# A minibinder against an ASCH domain protein

The starting design was a 72-residue minibinder with three helices. It laid its first and third helices against the target, an ASCH domain-containing protein from Terriglobales, and added contacts from the long loop after helix 1. Nothing here was measured: every structure was computed, and every verdict on binding came from a prediction.

Target sequence: MGLYNFQKRFVPDILAGRKRHTIRAERAHPDVPGNTLHLYTGLRQKGAKLLMRVCCTKVENIRISLNGVITVDDIALSNDECEQLARRDGFLGRRSFMAFWKGRLPFEGHIIHWKFEGKQ

Starting binder: NQEEDELIDELVRQILEFLREEEEFPGPAGADGGLSDEEIERRLRELFEQGRPRSEDEALEVIDRFAERLSQ

Structure prediction before any mutation:
Amino acid sequence: MGLYNFQKRFVPDILAGRKRHTIRAERAHPDVPGNTLHLYTGLRQKGAKLLMRVCCTKVENIRISLNGVITVDDIALSNDECEQLARRDGFLGRRSFMAFWKGRLPFEGHIIHWKFEGKQ
Amino acid sequence: NQEEDELIDELVRQILEFLREEEEFPGPAGADGGLSDEEIERRLRELFEQGRPRSEDEALEVIDRFAERLSQ
């Protein structure tokens, strides 16, 4: 079941198509390319809303070490690649992205990508 | 029946796991009076009892109803 709940701070970027992936821990039944993802916000609070249904296009493995090294599919990212990943994930840049992960490291999981169906 | 009960149990477990955001520290109750895991489970099971899902698609319709009730 491809259900994903997002904090409201990510919603504008999701609806605009600027955020097209999410970083999640491994699931017992992980999504694969071709699966439909159901993007929600606020499922624990008043104002819960389905944002969109999208097609999964790619799933990558990600590890973030205690010292902040990000590895995607066993390849360590450069500083520029980390900046790009952070911005695509909905953060201002690498610094704010790593501040979010502080206290949650080491982390291992997946980057789940989807296709934005264009503007409406 | 027993197969439907097992599916519902698995769906509730998966949904509760999915509602924990990995991009921020999870709070079962939420910071501003969000629903606890226990309350979410209770509401989901109530909805599943009203229309017992036999597939993932039917379960997603229940999630839509759950979200709709929260938006009111």

The binder's Leu11, Ile15, Phe18 and Leu60 gathered around the target's Met1, while its Leu19, Phe66 and Leu70 lay against the target's Leu43. The binder's glutamates at positions 21 to 24 faced a basic patch, and its Leu35, Asp37 and Ile40 held the target's Arg44.

Each design that followed made one edit to the incumbent, meaning the best design up to that point.

## The target's N-terminus and the acidic loop

Once Glu56Tyr was in the sequence, predicted affinity was about the same. Glu56, in the binder's third helix, had rested against the target's Met1 and hydrogen-bonded to its backbone. Tyrosine gave up that bond but still lay against Met1, and it packed against and hydrogen-bonded to the target's His29. It looked like an even trade, and the starting design stayed the incumbent.

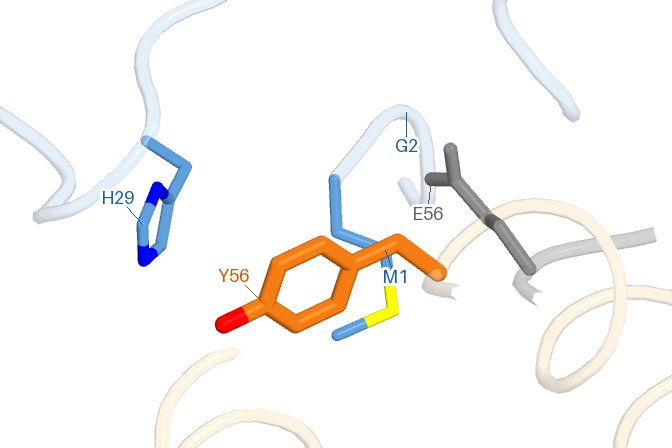
Glu56Tyr beside the target's Met1, Gly2 and His29, with the old side chain in gray, the new one in orange and target residues in blue. Throughout, dashed lines are the polar contacts of just the one model drawn; the text follows the consensus of the predictions, so the two can differ.

The Glu56Ile variant was predicted to be a far weaker binder than the incumbent. The complex could not be modelled with confidence, so there were no new contacts to read. Isoleucine cannot offer the side-chain hydrogen bonds that glutamate and tyrosine had made, and its branch close to the backbone may have fitted poorly here.

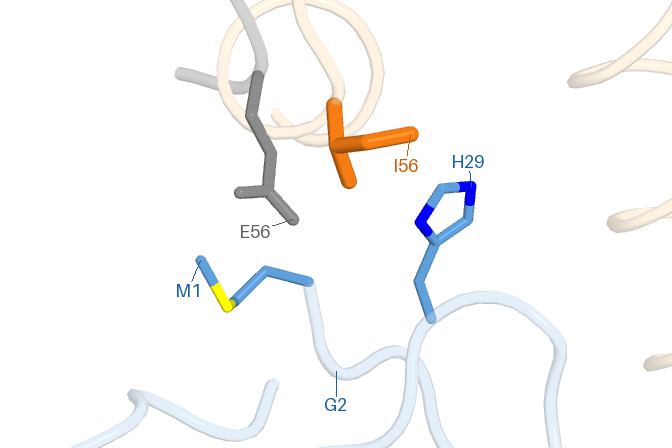
Glu56Ile with the target's Met1, Gly2 and His29.

Glu24Val had no clear effect on predicted binding. This binder loop glutamate had hydrogen-bonded to the target's Gln7, formed a salt bridge with its Arg9 and touched its Phe100 and Arg104. Valine kept only the packing against Gln7, which suggested that the other contacts had been worth little.

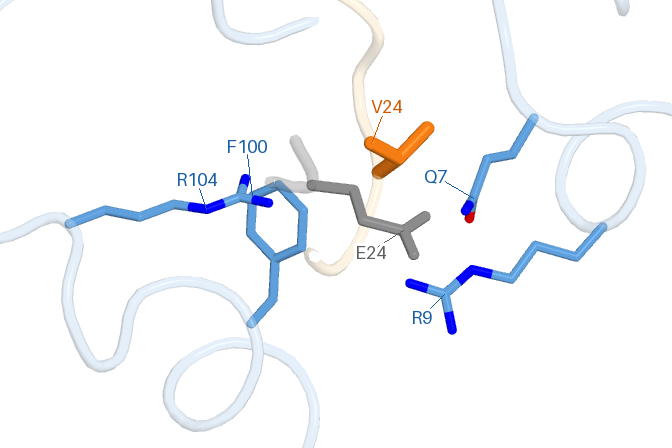
Glu24Val with the target's Gln7, Arg9, Phe100 and Arg104.

The Glu23Asn variant's predicted affinity was also maintained. Next door in the loop, Glu23 had paired with the target's Lys19 and hydrogen-bonded to its Thr22, but had also sat near the like charge of its Asp89. Asparagine lay against the target's Phe6 instead. Shedding a repulsion may have offset the lost bonds, and neither loop edit was kept.

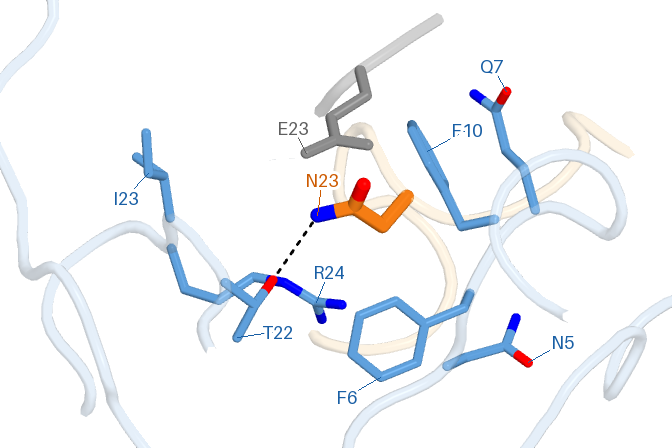
Glu23Asn, with the old binder laid onto the new pose, among target residues including Phe6, Gln7 and Thr22.

## Around the target's Arg44 and Gln7

With Leu16Lys in the sequence, predicted affinity was lower. Leu16, in the binder's first helix, had only grazed the target's Arg44, and the lysine variant gave no reliable pose. A positive charge near that arginine might have been unwelcome, or the binder's fold might have needed the leucine. The contacts could not settle it.

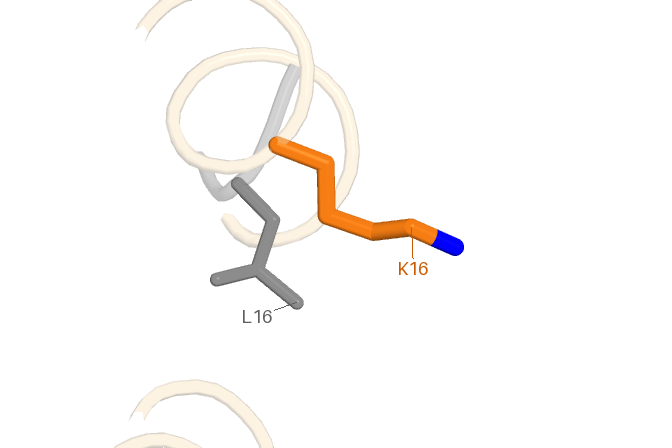
Leu16Lys, with no target residue close enough to be drawn.

The Gly34Tyr variant was predicted to be a far stronger binder, and it became the incumbent. Glycine, in the binder's long loop, had hardly reached the target's Arg44 and Gln45. Tyrosine packed against Arg44, and the binder's neighboring Leu35 now did too. An aromatic ring suits the flat, charged end of an arginine, which probably helped. Farther away, the binder's Ile15 picked up the target's Leu3, and its Glu56 hydrogen-bonded to the target's His29.

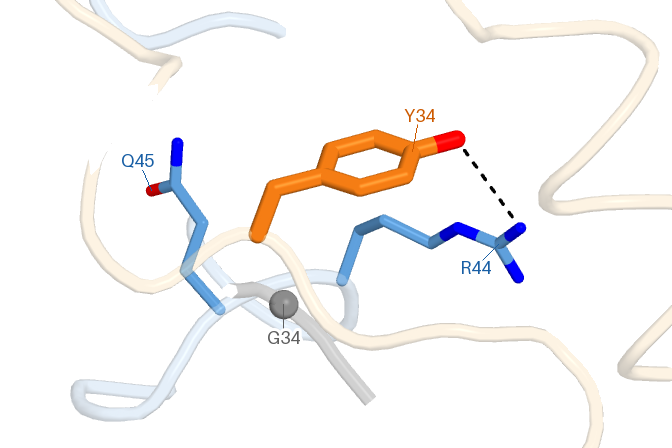
Gly34Tyr with the target's Arg44 and Gln45.

Glu24Ala weakened predicted binding. In the new incumbent, the binder's Glu24 lay against the target's Gln7, whereas alanine touched the target's Asn5. The loop rearranged, and although the binder's Glu23 gained contacts, its Glu22 lost a salt bridge to the target's Arg24. Valine had been tolerated in the earlier background, so the trouble was perhaps too little bulk rather than the missing charge.

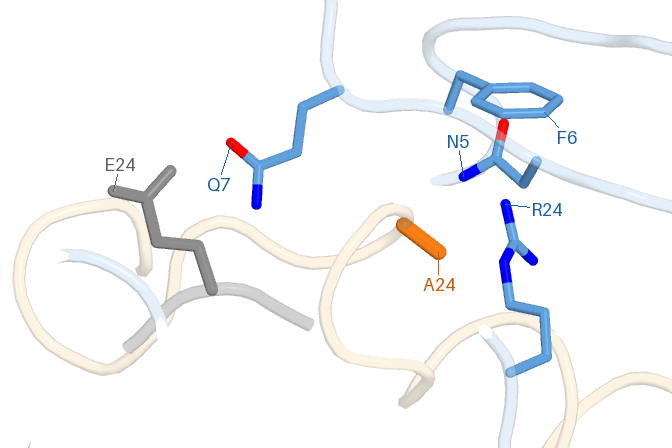
Glu24Ala, with the old binder laid onto the new pose, beside the target's Asn5, Phe6, Gln7 and Arg24.

## Where the helices met the target

The Leu19Gly variant's predicted affinity decreased sharply. Leu19, in the binder's first helix, had packed against the target's Asn5 and Leu43, and glycine merely brushed the target's Arg44. The binder shifted, and its Ile15 and Phe18 came off the target's Met1. Glycine both removes a hydrophobic side chain and loosens a helix, and either could have unseated this face.

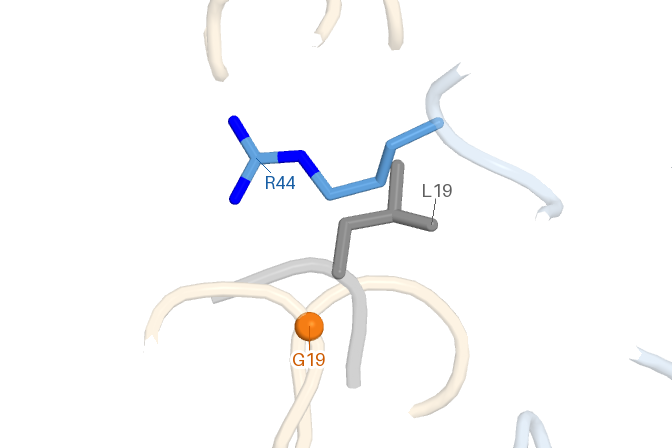
Leu19Gly, with the old binder laid onto the new pose, near the target's Arg44.

Once Asp64Ala was in the sequence, predicted affinity was higher, and the edit was carried forward. Asp64, in the binder's third helix, had looked useful, with hydrogen bonds to the target's His38 and Tyr40 and a salt bridge to its Arg53. Alanine scarcely touched Tyr40, though the binder's Leu70 regained a contact with the target's Leu43. The lost bonds did not explain the gain. Perhaps they had not repaid the cost of taking a carboxylate out of water, and alanine is also the better helix former.

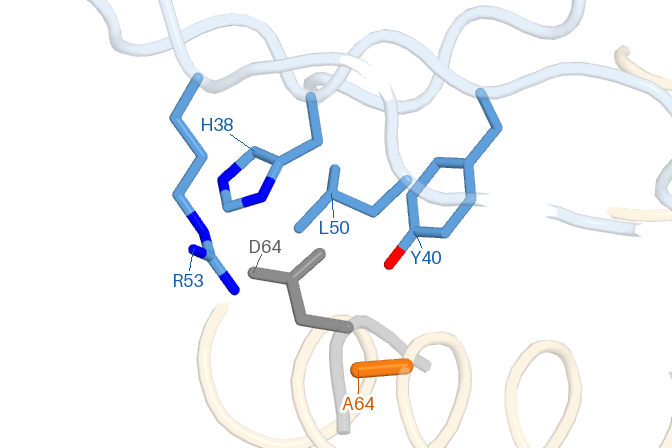
Asp64Ala with the target's His38, Tyr40, Leu50 and Arg53.

The Phe66Tyr variant was predicted to bind more strongly than that design, and it took over as the incumbent. The ring, on the same binder helix, still packed against the target's Leu43, and the added hydroxyl hydrogen-bonded to that residue's backbone. The likely benefit was a polar contact gained without giving up the hydrophobic one.

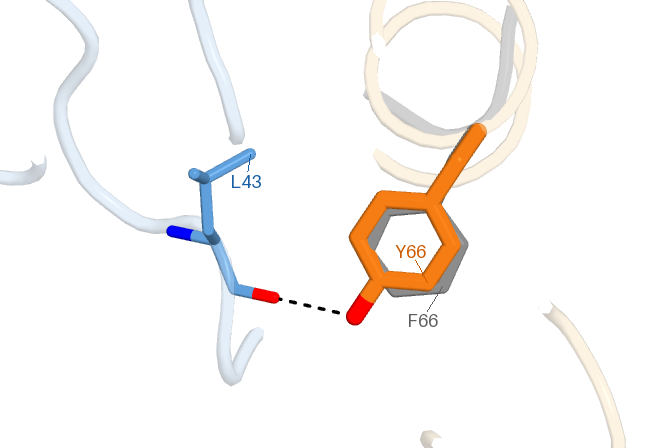
Phe66Tyr with the target's Leu43.

Glu21Leu greatly weakened predicted binding. Glu21, at the end of the binder's first helix, had formed salt bridges with the target's Arg24 and Arg27 and hydrogen-bonded to the backbone of its Ala25. Leucine could do none of this and made only glancing contact with Ala25. The pose moved, and the binder's Glu22 lost its hold on the target's Phe6 and Gln7. The acid had apparently been an anchor.

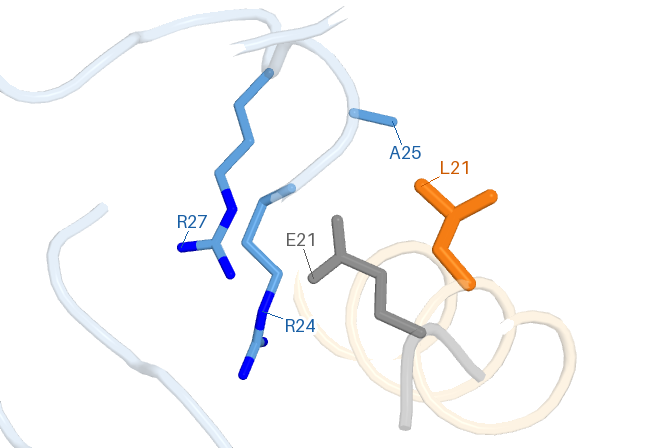
Glu21Leu with the target's Arg24, Ala25 and Arg27.

## The rim of the interface and its loops

The Ser71Asn variant's predicted affinity held steady. Near the binder's C-terminus, serine had only skimmed the target's Gly47 and Ala48, and asparagine hydrogen-bonded to the backbone of both. However, the binder's Leu70 lost its own backbone bond to Gly47, and its Ala67 left the target's Tyr40. Gains and losses seemed to cancel, and the incumbent stayed.

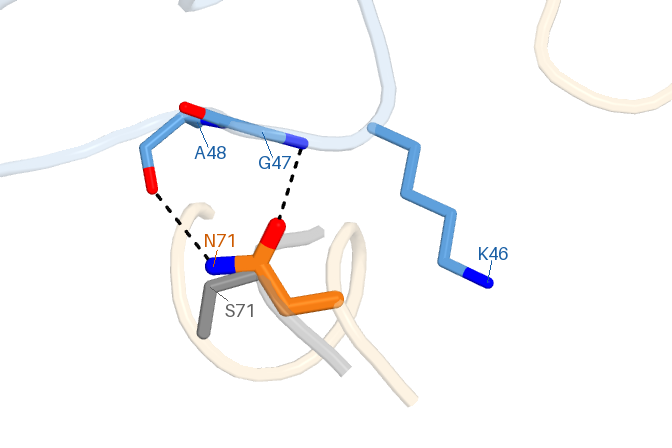
Ser71Asn with the target's Lys46, Gly47 and Ala48.

With Glu22Ser in the sequence, predicted affinity was essentially unchanged. This binder loop glutamate had lain against the target's Phe6 and Phe10, bonded to the backbone of its Gln7 and paired with its Arg24. Serine hydrogen-bonded to the target's Asn5 and reached Gln7 through its own backbone. Even the binder's Glu21 lost its salt bridges, so the new bonds may have compensated, though the contacts did not fully account for the tie. The edit was not kept.

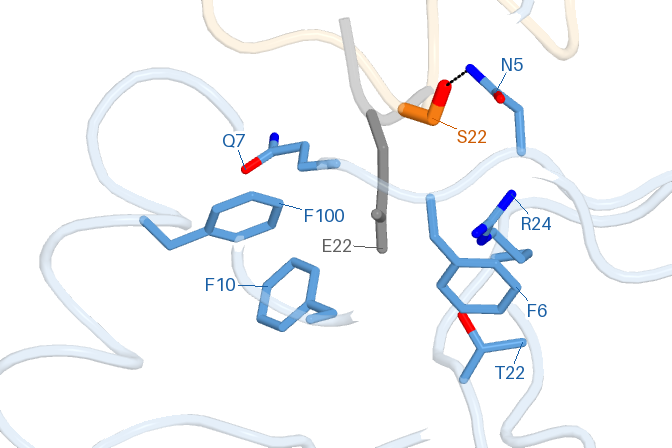
Glu22Ser among target residues including Asn5, Phe6, Gln7, Phe10 and Arg24.

The Glu24Pro variant was predicted to be a weaker binder than the incumbent. The binder's Glu24 had by now been packing against the target's Gln7 and hydrogen-bonding to the backbone of its Lys8. Proline lost the bond and hardly met Gln7, and new contacts from the neighboring binder residues did not make up for it. Both alanine and proline had given up the Gln7 packing that valine had preserved, which hinted that this contact mattered.

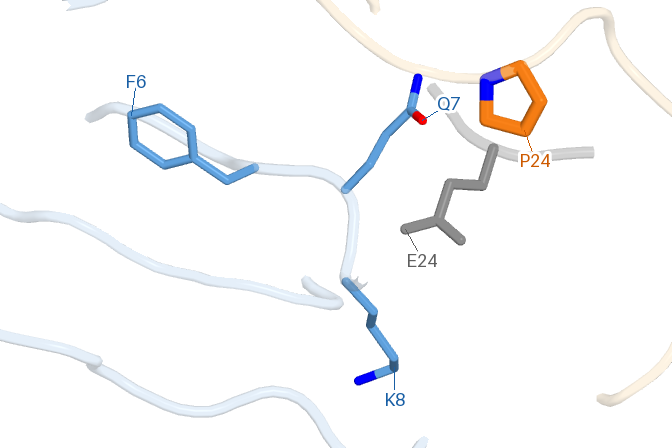
Glu24Pro with the target's Phe6, Gln7 and Lys8.

Glu56Thr severely weakened predicted binding. The binder's Glu56 had been packing against and hydrogen-bonding to both Met1 and His29 of the target, while threonine kept no stable contact. The binder slid, pulling its Ile15 and Phe18 away from Met1. Threonine, like isoleucine, is short and branches at its first side-chain carbon. Since tyrosine had been tolerated, this position seemed to need reach and a polar tip more than charge.

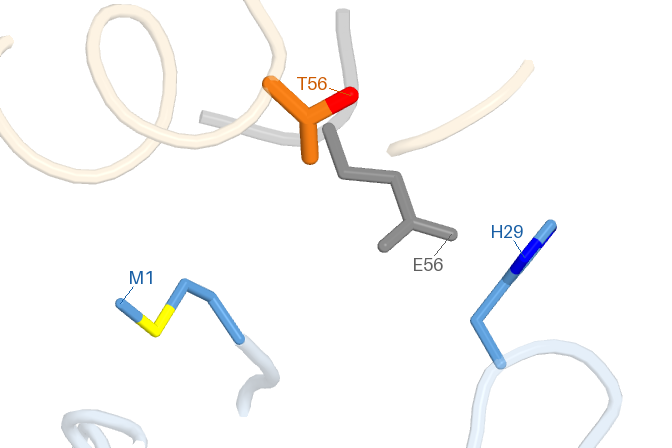
Glu56Thr with the target's Met1 and His29.

The Tyr34Gln variant's predicted affinity decreased. In the incumbent, the binder's Tyr34 both packed against and hydrogen-bonded to the target's Arg44. Glutamine, much like the original glycine, barely reached Arg44 or Gln45, and the binder's acidic stretch lost hydrogen bonds to the target's backbone. This supported the idea that the ring mattered, and that a flexible polar side chain was no substitute.

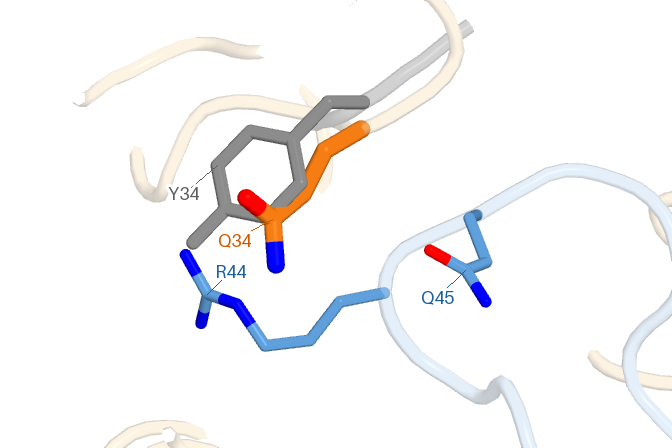
Tyr34Gln with the target's Arg44 and Gln45.

## What this target wanted from a binder

The best design overall carried Gly34Tyr, Asp64Ala and Phe66Tyr. It was predicted to bind far better than the starting design, and its interface was modelled with confidence.

Final binder: NQEEDELIDELVRQILEFLREEEEFPGPAGADGYLSDEEIERRLRELFEQGRPRSEDEALEVIARYAERLSQ

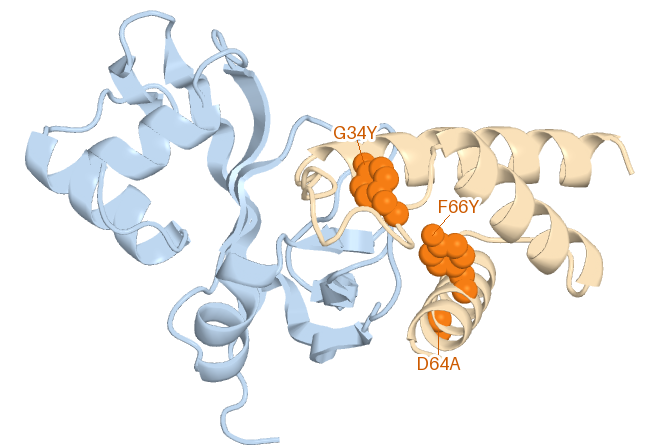
The final complex, with the target in pale blue, the binder in pale orange and the side chains that differ from the start as orange spheres.

The predictions favored a hydrophobic face over the target's Met1, Leu3, Tyr40 and Leu43. Binder positions 11, 15, 18, 19, 60, 63, 67 and 70 supplied it, although only Leu19 among them was tested. At binder position 66, they preferred a ring that could also hydrogen-bond to the target's backbone. For the target's Arg44, they favored tyrosine at binder position 34, alongside the unedited Leu35, Asp37 and Ile40.

They also favored an acid at binder position 21, facing the target's Arg24 and Arg27, and a long, polar-tipped side chain at 56, reaching the target's Met1 and His29. Binder position 24 did best with a side chain that lay against the target's Gln7, and position 64 did better with alanine than with a well-bonded aspartate. Positions 22, 23 and 71 each accepted a small polar replacement.

On the binder, the predictions argued against lysine at 16, glycine at 19, leucine at 21, alanine or proline at 24, glycine or glutamine at 34, and short, branched side chains at 56.